Mutating a minibinder against an isochorismatase-like protein

An arginine on one of the target's helices marks this site, offering both a positive charge and a long stem to pack against, near a cluster of hydrophobic side chains. The target is an isochorismatase-like domain-containing protein, and the binder is a helical minibinder of 63 residues. All structures and changes in binding described here are computed predictions, not laboratory observations.

Target sequence: MAQIIKNAALLVMDMQAGILRNLPDATSLINNTVKAITTARDNKIPIIYVVVGFRSNMPEISNNNKAFTASKERFANVDMNEFMKIETALAPQPNDITVVKRRFSAFTGSDLEVILRAKNIQQVVLTGISTSGVVLSTVREAADKDYQIAVLSDCCADTDDEVHRVLCTKIFPRQADVITVDEWKNTINQ

Starting binder: SFSDSDLERLRRIARRYGDADLDRLFDRILDDGDEDALQQFFRIAAKMGDDDARELMRELFFF

Backbone model:
């Protein structure tokens, strides 16, 4: 059977030191995400790293935003350069694309869609943390922007396993193909 | 520094268990705004299965 390769990009989202240090056991998430990255590189699929971060004094954080207002006082004591560093096990390369997001969605307030349109990307393949944060918001926004969506469920994680299961089994399938990284690799080889 | 609401939530969690490590870590969070103490607090409370700690951790650290 001939393989149909869509114009896809792999998004590796919020896999950064300041976030992963708070996950009790990130080993499986990191190892599976490395597999996704390796698969993308072997098949010349563009990789876009997405990180969340803010400028000094955080002019991007609105007092109207309940979630980000709750984090603002904490970020005053955080080294933002260290917070935003992509996990070294993911082996980002100097020429890889990095997008900085300022909200839950990878699209909101970033140049992600400029890059996706410039590369004529029609499918986004989503990985990252958390499933109920960046992944959920990005699925919703990508769907509303007419992208095809795959979510690599074993390359996403949440601190609440039940929330992750419900999103991947009950919510995301309406708008995305929810598959494992191994299933994704097999799809590419068809 | 941390908001009064977040500190009250942390205090309530620490009091729930009477655990010497959680009490000591809460004092460091309260007195010093110690982010490493906060992370250790959440790690211990998560091992105890505390749902309030898990929810506060989600609110503060994940996006």
């Amino acid at each position: 059977m001939a393989q149909i390769i869509k114009n896809a990009a792999l998004l590796v989202m919020d896999m950064q030191a300041g976030i992963l240090r708070n996950l009790p056991d990130a080993t499986s998430l990191i190892n599976n995400t490395v597999k996704a990255i390796t698969t993308a590189r072997d098949n010349k699929i563009p990789i876009i790293y997405v990180v969340v971060g803010f400028r000094s004094n955080m002019p991007e954080i609105s007092n109207n935003n309940k979630a980000f207002t709750a984090s603002k006082e904490r970020f005053a004591n955080v080294d933002m350069n260290e917070f935003m560093k992509i996990e070294t096990a993911l082996a980002p390369q100097p020429n890889d694309i990095t997008v900085v997001k300022r909200r839950f969605s990878a699209f909101t307030g970033s140049d992600l869609e400029v890059i996706l349109r410039a590369k004529n990307i029609q499918q986004v393949v989503l990985t990252g943390i958390s499933t109920s944060g960046v992944v959920l918001s990005t699925v919703r926004e990508a769907a509303d922007k007419d992208y095809q969506i795959a979510v690599l469920s074993d390359c996403c994680a949440d601190t609440d396993d039940e929330v992750h299961r419900v999103l991947c089994t009950k919510i995301f399938p309406r708008q995305a193909d929810v598959i494992t990284v191994d299933e994704w690799k097999n799809t590419i080889n068809q | 520094s941390f908001s009064d609401s977040d500190l009250e939530r942390l205090r309530r969690i620490a009091r729930r268990y009477g655990d010497a490590d959680l009490d000591r870590l809460f004092d460091r969070i309260l007195d010093d705004g110690d982010e490493d103490a906060l992370q250790q607090f959440f790690r211990i409370a998560a091992k105890m299965g505390d749902d309030d700690a898990r929810e506060l951790m989600r609110e503060l650290f994940f996006f």

What does D6E do to the starting design, where the binder's Asp6, in helix 1, just grazes the target's Ala70?

Result: Predicted affinity is essentially unchanged. Glu6 keeps the charge and the same marginal contact, so its extra length seems to add nothing.

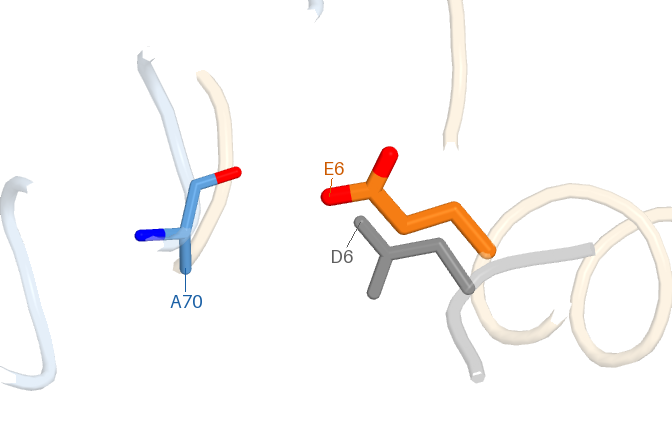
D6E is shown beside the target's Ala70, with the old side chain gray, the new one orange and the target blue. In every panel, a dashed line is a polar contact in that particular model; a bond that most other predictions lack is treated as absent in the text.

What about F63Y? The binder's terminal Phe63 sits among the target's Ile19, Val52, Phe68, Ser71, Phe75 and Phe104, with backbone hydrogen bonds to Ser130 and Val134.

Result: The design ranks about level with the start. Tyr63 keeps the hydrophobic and backbone contacts and hydrogen-bonds to Ser71, a gain perhaps offset by contacts lost elsewhere.

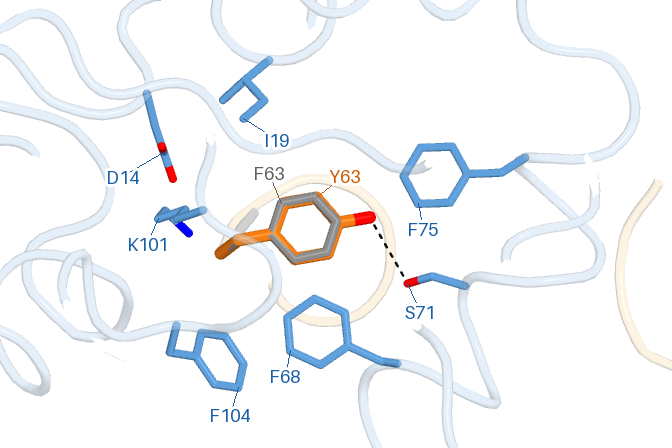
F63Y is shown among target residues including Ile19, Phe68, Ser71, Phe75 and Phe104.

How does D4P fare, replacing a helix 1 aspartate that has no lasting contact with the target?

Result: The predicted effect is neutral. Pro4 does not engage the target either.

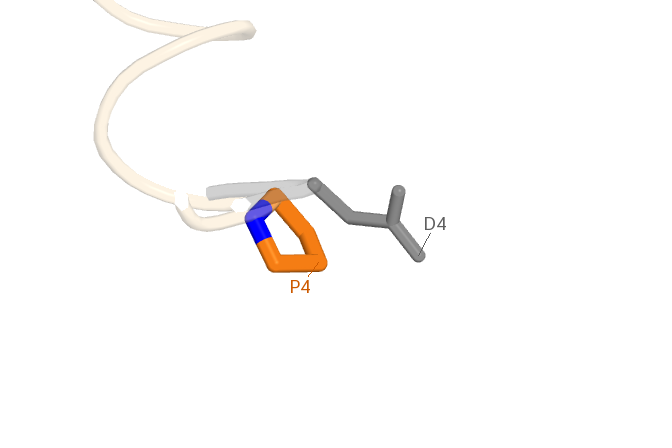
D4P is shown with no target residue near enough to draw.

What follows from Q39T, given that the binder's Gln39, in helix 3, hydrogen-bonds to the target's Arg21 and Asn22?

Result: Predicted affinity holds steady. Thr39 keeps only the bond to Asn22, suggesting that the other is dispensable in this pose.

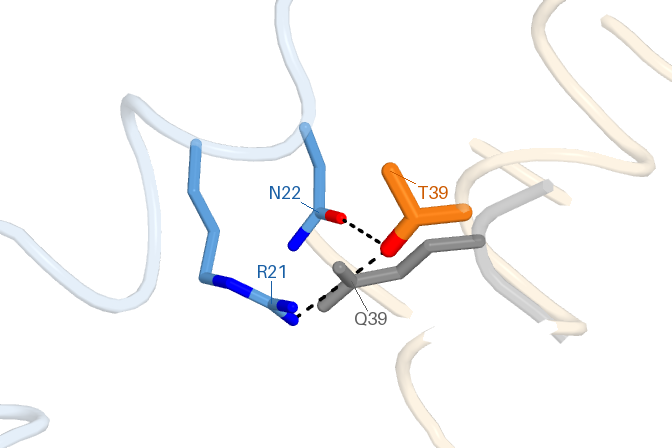
Q39T is shown with the target's Arg21 and Asn22.

What if Q39F replaces that same glutamine while E55D shortens a helix 4 glutamate lying near the target's Asp160?

Result: The ranking hardly moves. Phe39 rests against Arg21 and Asn22, possibly making up in packing for the lost hydrogen bonds. Asp55 still places a negative charge near Asp160.

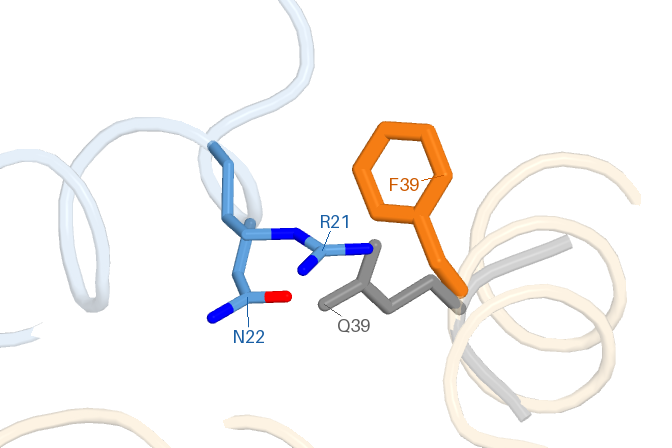
Q39F is shown with the target's Arg21 and Asn22.

How do D36R and F61N act together? The binder's Asp36, in helix 3, forms a salt bridge with the target's Arg21, and its Phe61, in helix 4, leans on the target's Asn22 and Arg74.

Result: Predicted affinity falls, and the binder cannot be placed reliably. Repulsion from Arg21 or the loss of a hydrophobic side chain at 61 could be responsible, but the two cannot be separated.

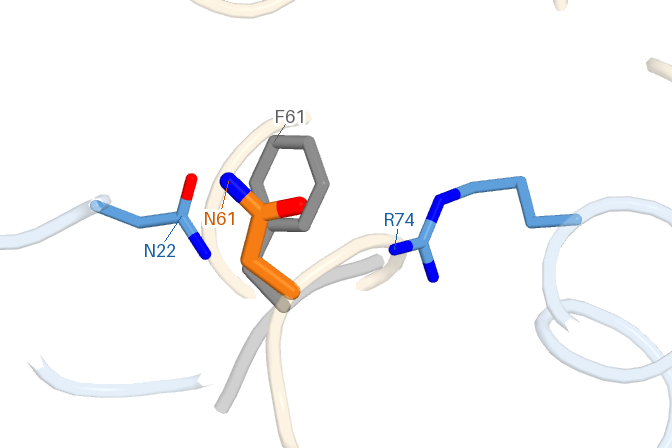
F61N is overlaid on the earlier pose, beside the target's Asn22 and Arg74.

What does F2H do, where the binder's Phe2, in the opening loop, lies against the target's Arg74?

Result: Predicted affinity is much the same. His2 meets the target's Lys66 instead, apparently an even trade. The start remains the best design so far.

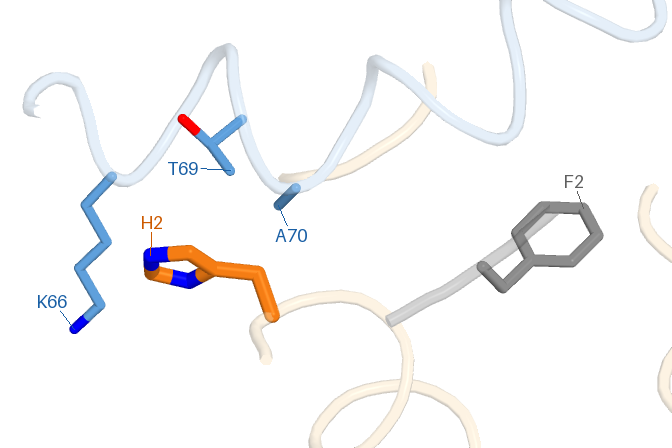
F2H is shown near the target's Lys66, Thr69 and Ala70, with the old binder overlaid on the new pose.

What comes of pairing E35Y with F61V? The binder's Glu35, in helix 3, forms a salt bridge with the target's Arg74, while Phe61 touches that arginine and Asn22.

Result: The design ranks far higher, and both mutations carry forward. The binder shifts, and Tyr35 lies along the target's Arg21 and hydrogen-bonds to it. Val61 settles among the target's Ile19, Asn22, Leu23, Ile129 and Thr159, where the binder's Phe62 sits in the starting design. Arg74 now pairs with the binder's Asp6. A compact valine plausibly suits this largely hydrophobic patch, as tyrosine suits an arginine's stem, but neither mutation can be credited alone.

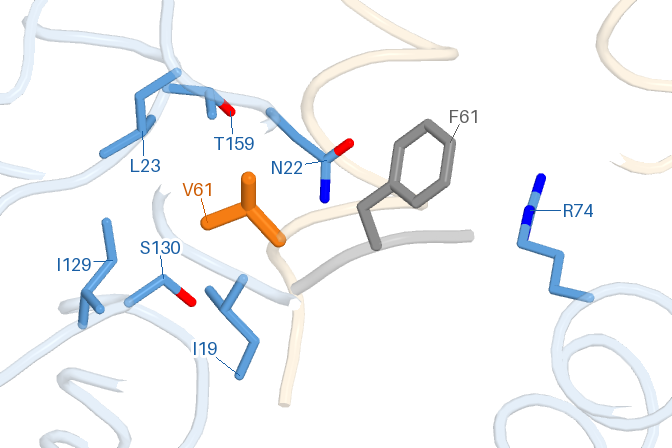
F61V is shown among target residues including Ile19, Asn22, Leu23, Arg74, Ile129 and Thr159.

In this new pose, what does M57T do to a helix 4 methionine that touches the target's Pro24 and Thr159?

Result: Predicted affinity falls sharply. Thr57 reaches only Thr159, and the binder's Val61 loses Ile129 and Thr159. Methionine's long, flexible, nonpolar chain probably spans a gap to Pro24 that threonine cannot.

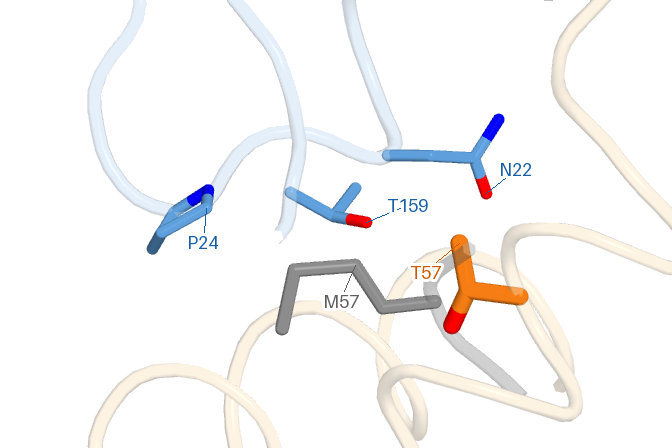
M57T is shown with the target's Asn22, Pro24 and Thr159.

How does S5D fare, where the binder's Ser5, in helix 1, only brushes the target's Glu73?

Result: The mutation is predicted to destabilize the complex greatly. Asp5 holds no stable contact, the binder moves, and its Tyr35 leaves the target's Arg21 for Gly18 and Val78. Repulsion between Asp5 and Glu73 is a likely trigger.

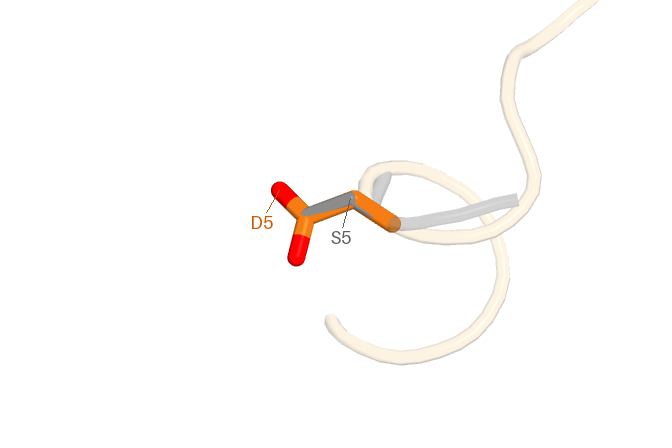
S5D is shown with the old binder overlaid on the new pose and no target residue near enough to draw.

What does D4P do in the design carrying E35Y and F61V, where the binder's Asp4 lightly touches the target's Glu73?

Result: Predicted affinity rises, making this the best design so far. Pro4 rests against Glu73, and neighboring Ser5 hydrogen-bonds to it through both backbone and side chain, although Val61 loses Ile129 and Thr159. Proline removes a negative charge and may steady the start of helix 1. It is probably neutral in the starting design because position 4 does not reach the target there.

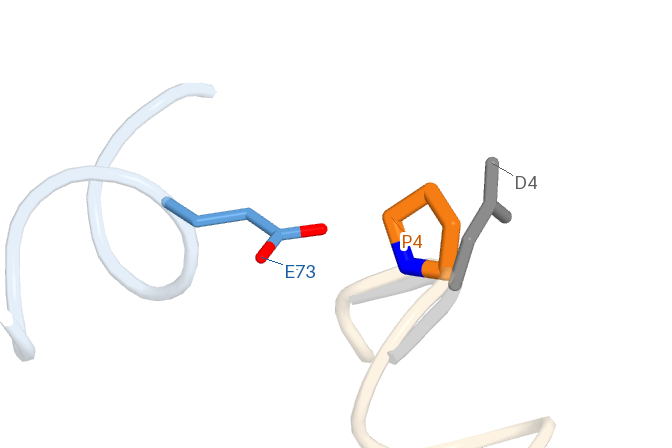
D4P is shown beside the target's Glu73.

What about R54K, at a helix 4 arginine that now makes no persistent contact with the target?

Result: The design ranks about the same and is not kept. Lys54 retains the charge and likewise stays clear of the target.

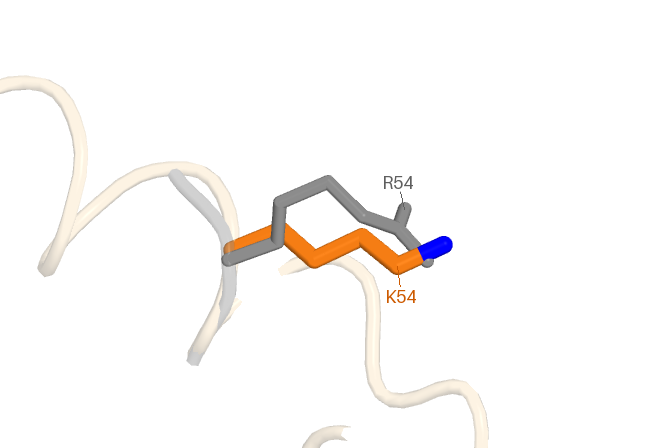
R54K is shown with no target residue near enough to draw.

How do S1L and Q39T combine? The binder's terminal Ser1 skims the target's Arg74, Asn77 and Val78. Its Gln39 now hydrogen-bonds to the backbone of the target's Arg21 and lies against Leu23 and Pro24.

Result: The predicted effect is negative. Leu1 makes only glancing contact, and Thr39 keeps the hydrogen bond but loses Leu23 and Pro24. That lost packing may explain the contrast with Q39T in the starting pose, though S1L could contribute.

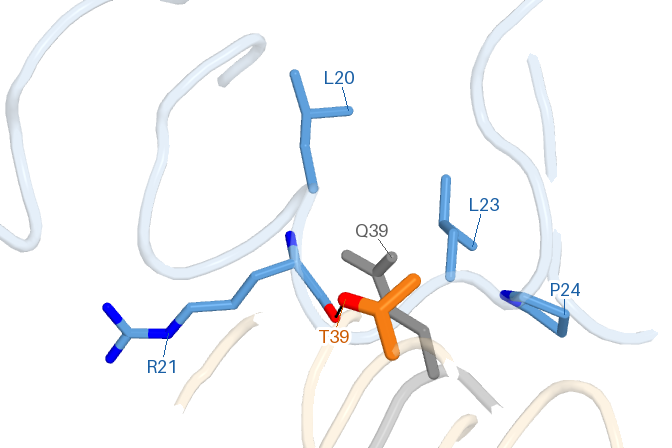
Q39T is shown with the target's Leu20, Arg21, Leu23 and Pro24.

What happens when Q39V alone replaces this glutamine, with its contacts to Arg21, Leu23 and Pro24?

Result: Predicted affinity is far lower, and no dependable pose emerges. Valine lacks glutamine's reach and its hydrogen-bonding amide, a plausible cause that no modelled contacts can confirm.

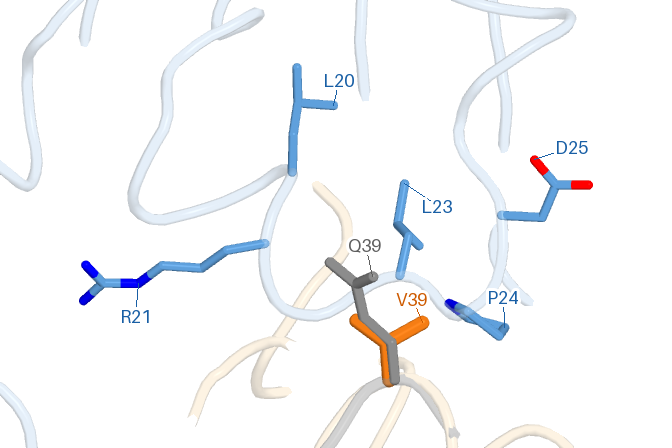
Q39V is overlaid on the earlier pose, near the target's Leu20, Arg21, Leu23, Pro24 and Asp25.

What does F42G do, where the binder's Phe42, in helix 3, makes only faint contact with the target's Asn22 and Pro24?

Result: The design ranks much lower. Gly42 has no lasting target contact, and the binder's Ser3 and Ser5 let go of Glu73. The ring's faint contacts hardly explain so large a loss. Glycine may instead weaken the helix or the binder's internal packing.

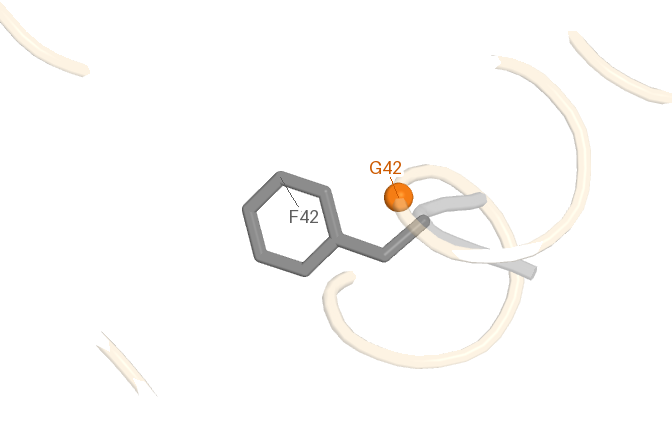
F42G is shown with the old binder overlaid on the new pose and no target residue near enough to draw.

What follows from R9Y with Q39H? The binder's Arg9, in helix 1, sits near the target's similarly charged Arg74, while Gln39 holds Arg21, Leu23 and Pro24.

Result: Predicted affinity falls steeply. Tyr9 does not engage the target, and the binder's Leu38 loses Asn22, yet His39 keeps glutamine's contacts and adds a hydrogen bond to the Leu23 backbone. The contacts do not explain the size of the drop, and neither mutation can be singled out.

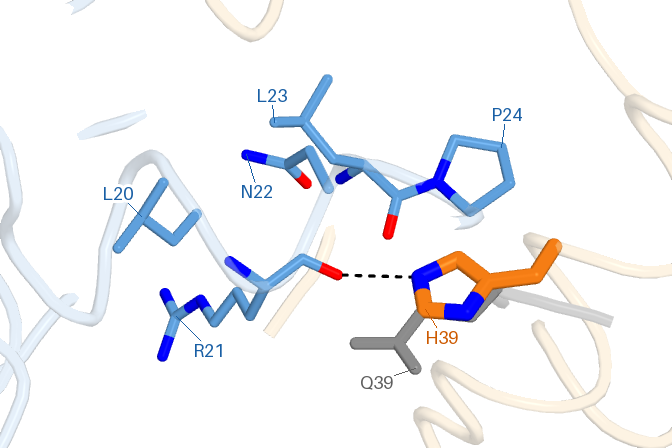
Q39H is shown with the target's Leu20, Arg21, Asn22, Leu23 and Pro24.

The best design overall carries D4P, E35Y and F61V, and its predicted affinity is far higher than that of the start.

Final binder: SFSPSDLERLRRIARRYGDADLDRLFDRILDDGDYDALQQFFRIAAKMGDDDARELMRELVFF

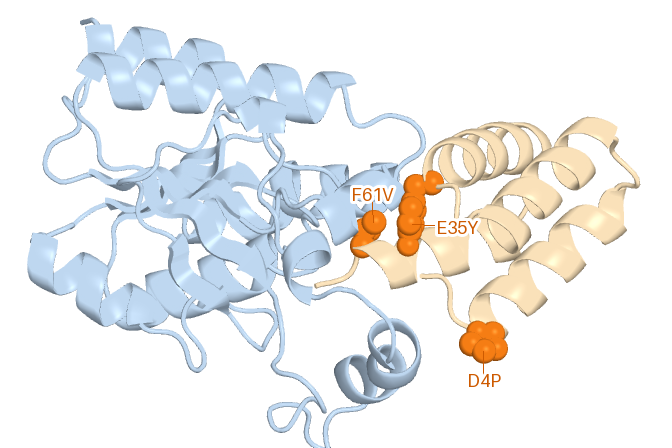
The final complex is shown with the target pale blue, the binder pale orange and the side chains that differ from the start as orange spheres.

The predictions favor a hydrophobic binder tail: Val61 against the target's Ile19 and Leu23, Phe62 against Phe104, and an aromatic ring at 63 among Ile19, Val52, Phe68, Phe75 and Phe83. Along the target's stretch from Arg21 to Pro24, they favor side chains with reach, namely the binder's Tyr35 (tested only together with Val61), a hydrogen-bonding Gln39 and a nonpolar Met57. In helix 1, they favor uncharged Pro4 and Ser5 beside the target's Glu73, with acidic Asp6 facing Arg74.

In this pose, the predictions argue against an acid at binder position 5, short branched side chains at 39 or 57, and glycine at 42. These preferences can depend on how the binder sits, so a mutation that is neutral in one pose deserves another look when the pose shifts.